# Fitting a nanobody to the helices and loops of YhcF

How does one small protein grip a surface that is both oily and charged? That is the problem posed by YhcF, a GntR-family transcriptional regulator from Faecalicoccus. The site combines phenylalanines and methionines, a glutamate-rich helix and an N-terminal loop with exposed backbone.

Target, possibly one domain of the protein: MNNPFSNERPIYLQIVDRIKVKIITKEYRPGDKLPSVREMASLMQVNPNTMQRAFSILESEELVRSHRTSGRYVDLDEEKIAKLRKDLAREQTTAFLGSMEQMGFTMDEILEELEKLREEK

Starting nanobody: QVQLVESGGGLVQAGGSLRLSCAASGFTEGIFAMAWYRQAPGKEREWVAAILVPTGKTRYADSVKGRFTISRDNAKNTVYLQMNSLKPEDTAVYYCNVLRLSELFFAENYWGQGTQVTVSA

Co-folded model of the target and the binder:
Amino acid sequence: MNNPFSNERPIYLQIVDRIKVKIITKEYRPGDKLPSVREMASLMQVNPNTMQRAFSILESEELVRSHRTSGRYVDLDEEKIAKLRKDLAREQTTAFLGSMEQMGFTMDEILEELEKLREEK
Amino acid sequence: QVQLVESGGGLVQAGGSLRLSCAASGFTEGIFAMAWYRQAPGKEREWVAAILVPTGKTRYADSVKGRFTISRDNAKNTVYLQMNSLKPEDTAVYYCNVLRLSELFFAENYWGQGTQVTVSA
Repeated sequence: MNNPFSNERPIYLQIVDRIKVKIITKEYRPGDKLPSVREMASLMQVNPNTMQRAFSILESEELVRSHRTSGRYVDLDEEKIAKLRKDLAREQTTAFLGSMEQMGFTMDEILEELEKLREEK
Repeated sequence: QVQLVESGGGLVQAGGSLRLSCAASGFTEGIFAMAWYRQAPGKEREWVAAILVPTGKTRYADSVKGRFTISRDNAKNTVYLQMNSLKPEDTAVYYCNVLRLSELFFAENYWGQGTQVTVSA
């Protein structure tokens, strides 16, 4: 994923979100071994310490698990993935609507903008 | 690398005009809205004006309606704020904001460094 990081939020939290998306879209499946801290830091072009912090959060949220010396693995069943998907979708929708409402747009105006984007695909 | 560079700030007498510009570079796709915010000393940052990229619709905070105009150069990802009939209470640091919406509908905010506008009596 080659998208630039926002300067509004800590980079390690944005990394957490990107890994969650890879899990819900099944790019990373239950039991898959994740790239190492160094490999993932290189792929995302971030400091290894930042990447380690992101992994620590994923572990604390029980989305990944360390297996002694062999690495980190996706530690979710299908039930937990379905919950993750629902929670993430709600969170992102709420944030988007909040930003739009702060800028004075009504729900009808927001829906019109989204419809325009859909037509341009 | 993403950059938002504001320019056009300065010192102006009450009743005068300024035109701010914000050049957004490093964005290849996904800009959904561009906006101006401002922050006076000791106050929280407040929204001023926004323009939606898909339809070109604009919105303004009540305090600036009829005096400020937001516009966008579609070819250059540059947004402008024409500020007329300036008042001392418009004195603030003005920030450019980009709301990016990824293909997975992640709403990401990007902020410039700000440009000072000072309106003297």

All structures and outcomes here are computed, so each effect on binding is a model's judgment of a predicted interface, not a measurement. Numbering runs sequentially along each chain rather than by an antibody scheme. Substitutions are always in the binder, and each mutant is built from and compared with the incumbent, the best design so far.

## The hydrophobic patch and its borders

What do Phe32→Tyr in CDR1, with Leu104→Phe and Tyr110→Arg in CDR3, do?

Result: The mutant ranks worse. Tyr32 keeps the target's Phe96, Met100 and Leu117 but loses Glu113 and Leu114. Phe104 adds target Thr25, while Arg110 moves the hydrogen bond from the target's Pro4 backbone to Phe5. No single cause is isolated.

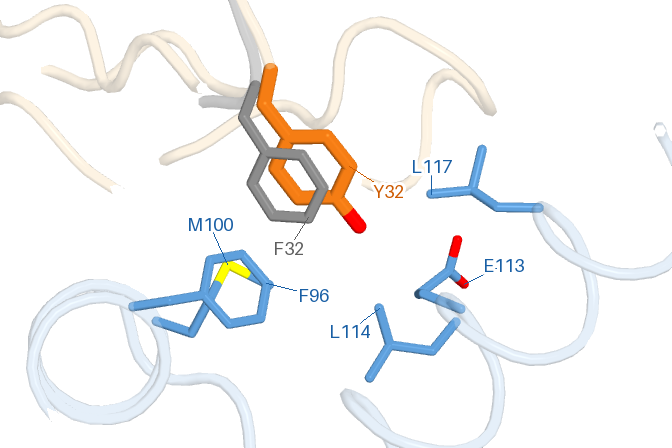
Phe32→Tyr near target Phe96, Met100 and Leu117, with the old side chain gray, the new one orange and target residues blue. Only one of the repeated predictions is pictured each time, with dashes for its possible hydrogen bonds; only those that persist from model to model count as bonds in the text.

How does CDR3 take Leu101→Asp and Tyr110→Ser?

Result: It leaves the design ranking far worse. Leu101 rests against target Phe96, a contact that aspartate drops. Serine only grazes the N-terminal loop, where tyrosine covers target Phe5 and Ser6 and bonds to Pro4. Losing nonpolar surface at both sites is a plausible cost.

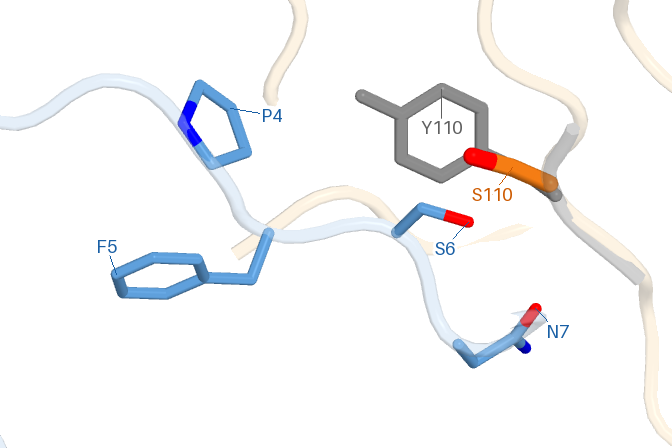
Tyr110→Ser beside target Pro4, Phe5, Ser6 and Asn7.

What about Thr55→Trp and Lys57→Val in CDR2?

Result: This pair ranks worse. Tryptophan reaches target Glu120 but gives up threonine's hydrogen bonds to Glu113, and valine cannot replace lysine's salt bridge to target Glu112. This acidic helix may value polar partners over bulk.

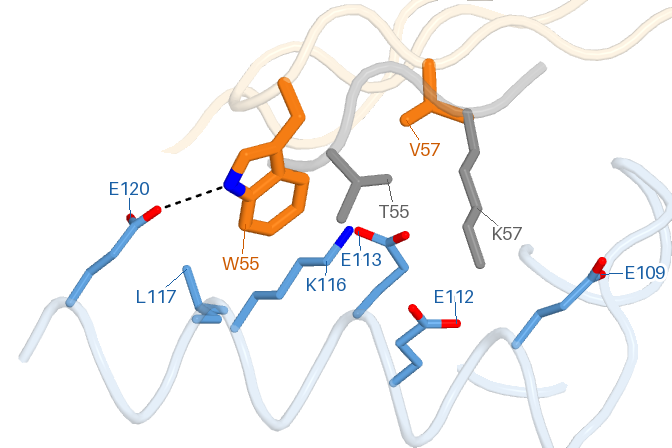
Thr55→Trp and Lys57→Val near target Glu112, Glu113 and Glu120.

How do Arg59→Ile in CDR2 and Leu99→Tyr in CDR3 fare?

Result: Together they rank worse. Isoleucine stays on target Phe105 but forfeits the salt bridge to Glu109. Tyr99 spreads from target Ser99 onto Phe96 and Met100, yet binder Ala33 loses target Met103, so the ring may be crowding its neighbors.

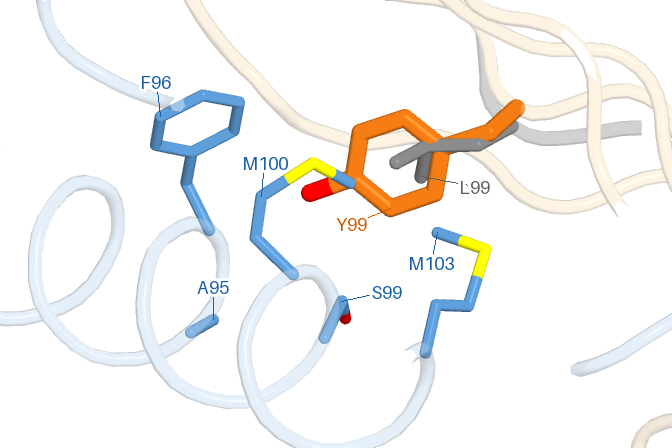
Leu99→Tyr among target Phe96, Ser99, Met100 and Met103.

What follows from Phe32→Leu, Leu52→Tyr and Phe105→Met, one in each CDR?

Result: The design ranks far worse. Leu32 retains only target Phe96. Tyr52 keeps leucine's partners, but binder Thr55 loses its backbone bond to target Glu113. Binder position 105 merely skims target Gln92 either way, which suggests the trouble lies at 32 or 52.

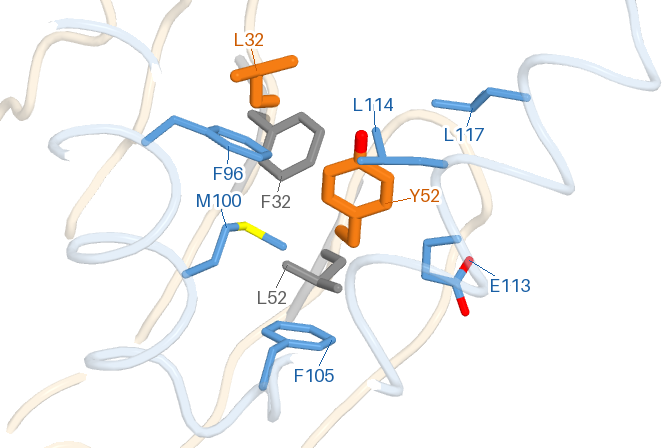
Leu52→Tyr and Phe32→Leu around target Phe96, Met100, Phe105 and Glu113.

## CDR2 and CDR3 along the helices

What happens with Thr55→Ser and Phe105→Glu?

Result: The mutant ranks better and becomes the incumbent. Serine preserves the hydrogen bonds to target Glu113 with less bulk. Binder Glu105, replacing a largely idle ring, forms a salt bridge with target Arg18, bonds to Gln92 through its backbone and touches Asn3. Either substitution could account for the gain.

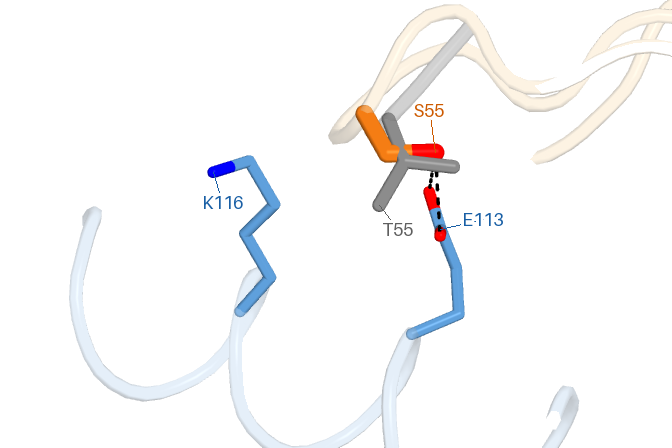
Thr55→Ser beside target Glu113 and Lys116.

On this new background, what do Leu52→Val and Leu99→Tyr do?

Result: They rank far worse, and the binder shifts on the target. Both positions lose target Met100, although Tyr99 gains a hydrogen bond to Ser99. Binder Ala33 again loses target Met103, consistent with tyrosine fitting poorly here.

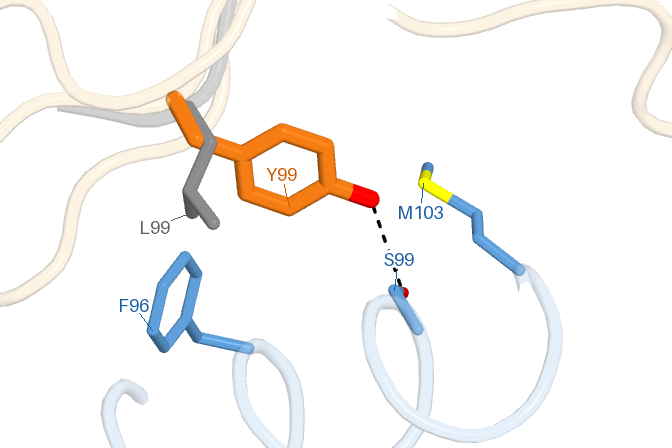
Leu99→Tyr near target Phe96, Ser99 and Met103, with the old binder laid onto the new pose.

How does the interface respond to Pro54→Leu, Phe106→Gly and Ala107→Pro?

Result: The trio ranks better and is carried forward. Unlike proline, Leu54 has a backbone NH to offer, and it bonds to target Glu113 while its side chain extends to Glu120. Binder Val53 gains a backbone bond to the same Glu113. Pro107 adds target Gln92 alongside Phe96. Gly106 abandons target Asp17, Val21 and Leu88, a loss the combination evidently absorbs.

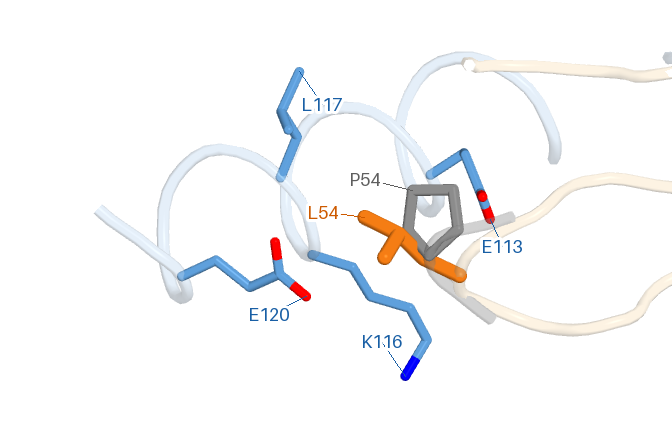
Pro54→Leu along target Glu113, Lys116, Leu117 and Glu120.

## Around the target's Met103

What comes of Ala33→Gly in CDR1, plus Val53→Asn and Arg59→Thr in CDR2?

Result: The ranking is about the same, so the incumbent stays. Glycine loses target Met103, and Asn53 keeps the backbone bond to Glu113. Thr59 trades the salt bridge with target Glu109 for a hydrogen bond to the Met103 backbone, perhaps a compensation that isoleucine could not offer.

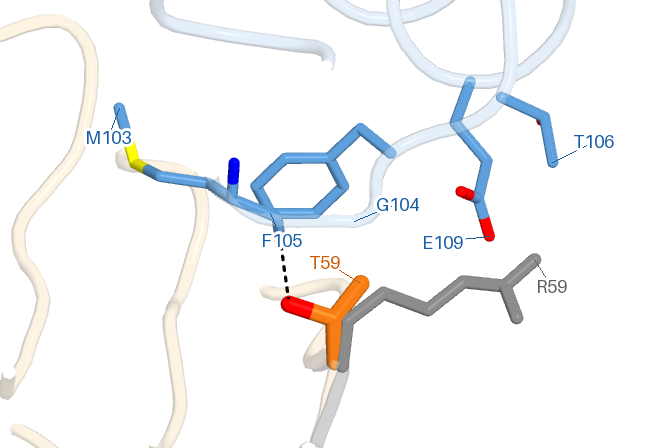
Arg59→Thr near target Met103, Gly104, Phe105 and Glu109.

What is the effect of Ala35→Leu in CDR1 and Glu108→Ala in CDR3?

Result: This mutant ranks far worse. Leu35 touches target Met103, as alanine already does, while binder Tyr37 loses target Gln102. Ala108 gives up the salt bridge to target Arg9 and contacts with Ser6 and Gln14. Crowding and lost charge pairing are both plausible causes.

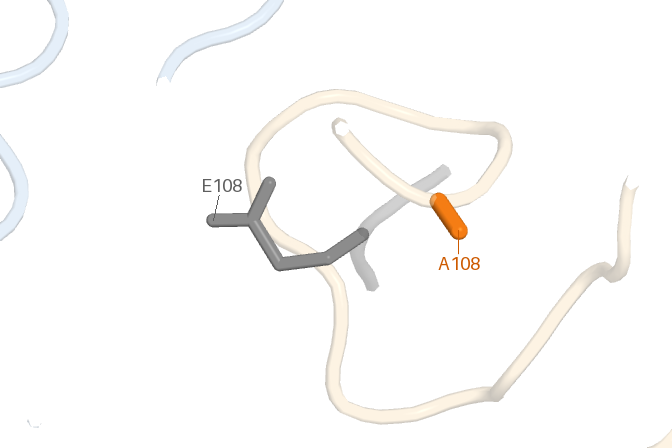
Glu108→Ala, with the old binder laid onto the new pose and no target residue close enough to draw.

## From the acidic helix to the N-terminal loop

Where do Leu54→Lys, Leu101→Ser and Tyr110→Lys leave the design?

Result: It ranks far worse. Lys54 keeps leucine's contacts and adds a salt bridge to target Glu120. However, Ser101 lets go of target Phe96 and Lys110 leaves the N-terminal loop. Those losses echo the earlier mutant at 101 and 110 and probably outweigh the new charge pair.

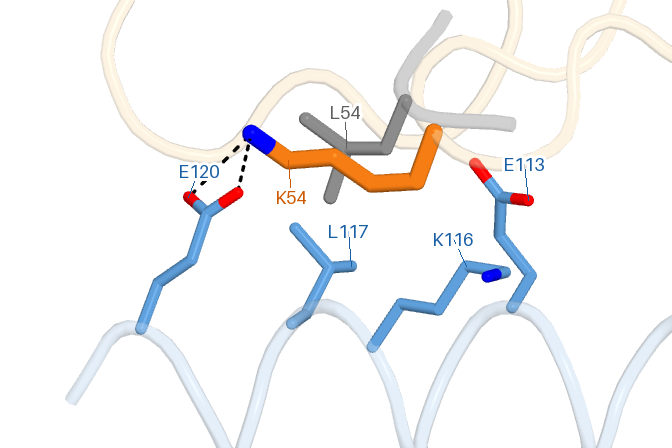
Leu54→Lys beside target Glu113, Lys116, Leu117 and Glu120.

What do Phe32→Ile and Ala33→Gly do in CDR1?

Result: The ranking holds roughly level, and neither is kept. Ile32 retains target Phe96 and Glu113 but loses Met100, Leu114 and Leu117, while Gly33 loses Met103. The contacts do not explain this tolerance, but it cautions against blaming earlier setbacks on losing the binder's Phe32 alone.

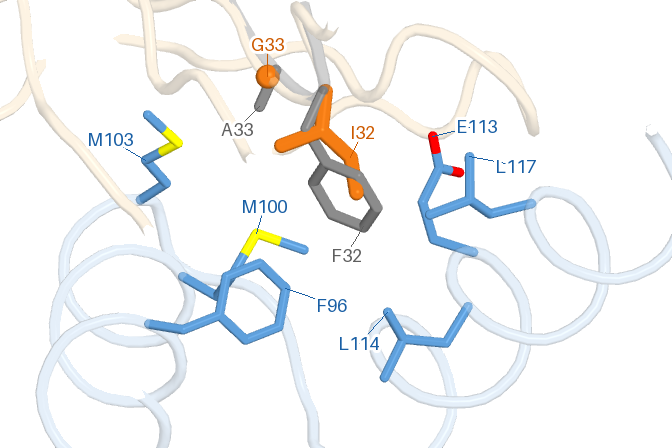
Phe32→Ile and Ala33→Gly near target Phe96, Met100, Met103 and Leu117.

How does CDR2 handle Leu52→Ile and Ser55→Glu?

Result: The pair ranks worse. Isoleucine keeps target Phe105 and Glu113. Glu55 gains a salt bridge to target Lys116, but loses serine's hydrogen bonds and places a negative charge near Glu113, probably a poor exchange.

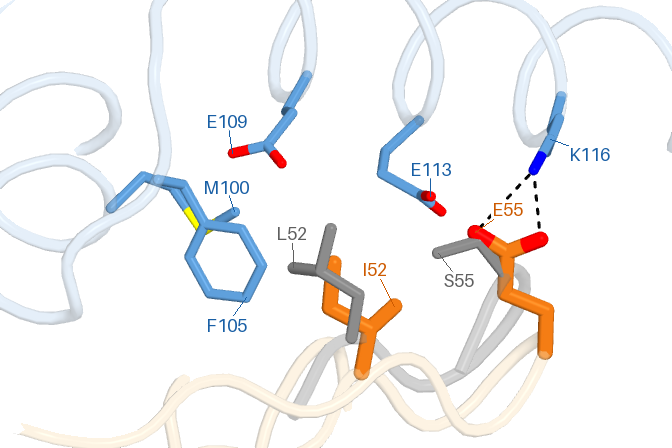
Leu52→Ile and Ser55→Glu near target Phe105, Glu113 and Lys116.

What about Arg100→Ser and Glu103→Ser in CDR3?

Result: This design ranks better and takes over as incumbent. The old side chains only brush target Asn3 and Lys121, respectively, and the serines add no firm contact. Elsewhere, binder Thr28 now touches target Met1 and hydrogen-bonds to Asn2 and Asn3. Trimming the long side chains may let the target's N-terminus settle against CDR1.

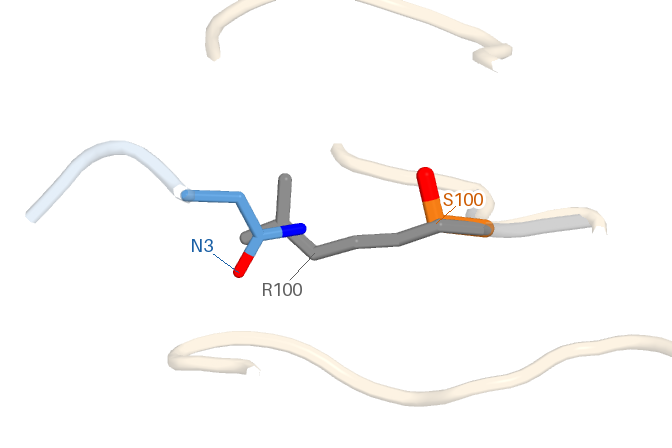
Arg100→Ser beside target Asn3.

How do Ser55→Trp and Tyr110→Phe compare with the incumbent?

Result: They rank worse. Trp55 lies against target Glu109, Glu112 and Lys116 and keeps its backbone bond to Glu113, but loses the side-chain bond. Phe110, lacking a hydroxyl, loses target Pro4 and Phe5. Binder Thr28 also releases the N-terminus. The missing hydroxyls offer a likely explanation.

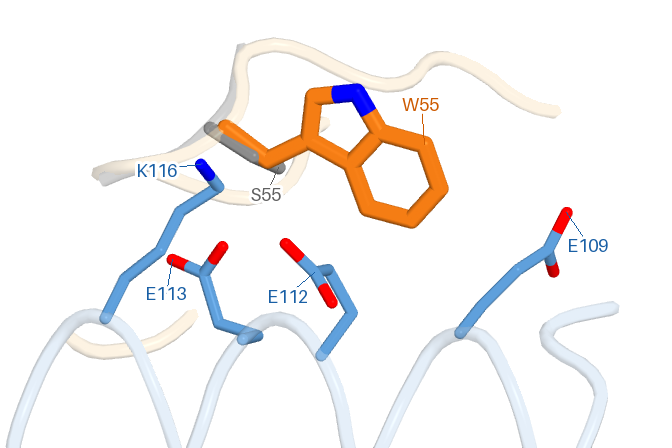
Ser55→Trp along target Glu109, Glu112, Glu113 and Lys116.

What happens with Ala33→Val and Glu108→His?

Result: The mutant ranks far worse. Valine adds target Met100, but binder Tyr37, Trp47 and Leu99 each lose a contact. Histidine removes a like-charge approach to target Asp17, yet also loses the Arg9 salt bridge. Again, added bulk near target Met103 accompanies the loss of Glu108, so their effects cannot be separated.

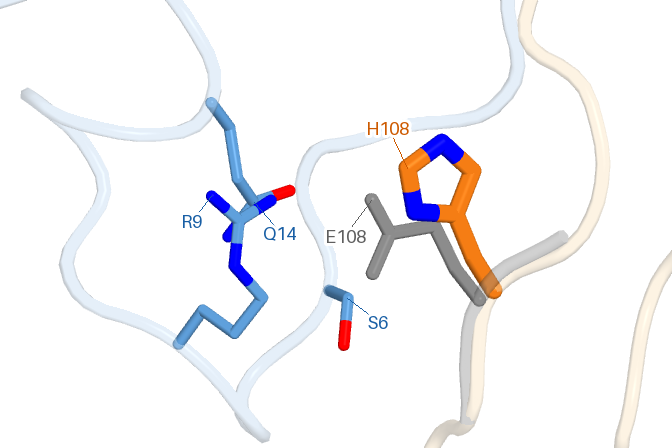
Glu108→His near target Ser6, Arg9 and Gln14.

What do Ser55→Thr, Pro107→Ala and Asn109→Tyr do together?

Result: The combination ranks worse. Thr55 keeps the bonds to target Glu113, while Ala107 loses Gln92. Tyr109 still bonds to target Ser6 and Ser99, but no longer to Glu8. Binder contacts with target Gln102 and Met103 also slip, perhaps because the ring nudges the pose.

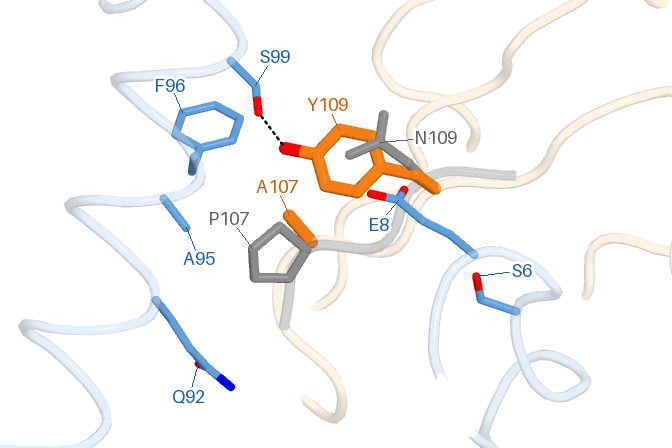
Asn109→Tyr and Pro107→Ala near target Ser6, Glu8, Gln92, Phe96 and Ser99.

## What this target wants

The best design carries Pro54→Leu, Thr55→Ser, Arg100→Ser, Glu103→Ser, Phe105→Glu, Phe106→Gly and Ala107→Pro. It ranks far better than the start, and its interface is predicted with confidence.

Final nanobody: QVQLVESGGGLVQAGGSLRLSCAASGFTEGIFAMAWYRQAPGKEREWVAAILVLSGKTRYADSVKGRFTISRDNAKNTVYLQMNSLKPEDTAVYYCNVLSLSSLEGPENYWGQGTQVTVSA

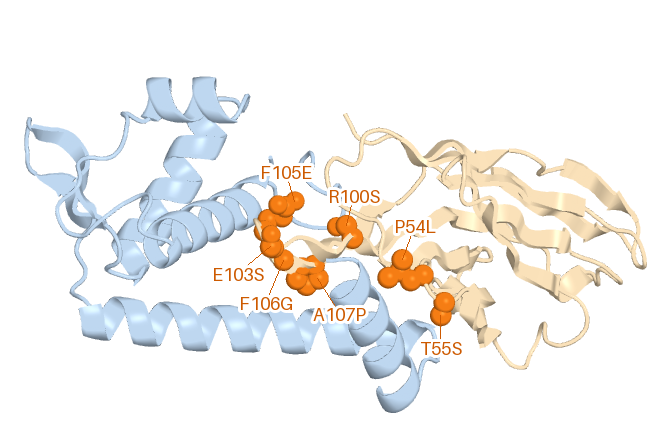
The final complex, with the target pale blue, the binder pale orange and side chains that differ from the start as orange spheres.

Because the substitutions come in groups, individual preferences remain inferences. Over the target's Phe96, Met100 and Phe105, the predictions favor leucines at binder 52, 99 and 101, with Phe32 alongside, though a mutant with isoleucine there holds level. Beside target Met103, they favor small residues at binder 33 and 35.

On the acidic helix, they favor binder backbone NH groups at 53 to 55 and a small hydroxyl side chain at 55, all serving target Glu113. Along the N-terminal loop, they favor binder Glu108 for target Arg9, Asn109 for Glu8 and Tyr110 for the Pro4 backbone. Binder Glu105 ends up bonding to target Asn2 and Asn3, and short serines at binder 100 and 103 appear to leave the loop room.

The predictions disfavor polar residues at binder 101, tyrosine at 99, tryptophan or glutamate at 55, and replacing Glu108 or Tyr110. A new salt bridge or a larger ring is not expected to improve binding when it comes at the cost of these contacts.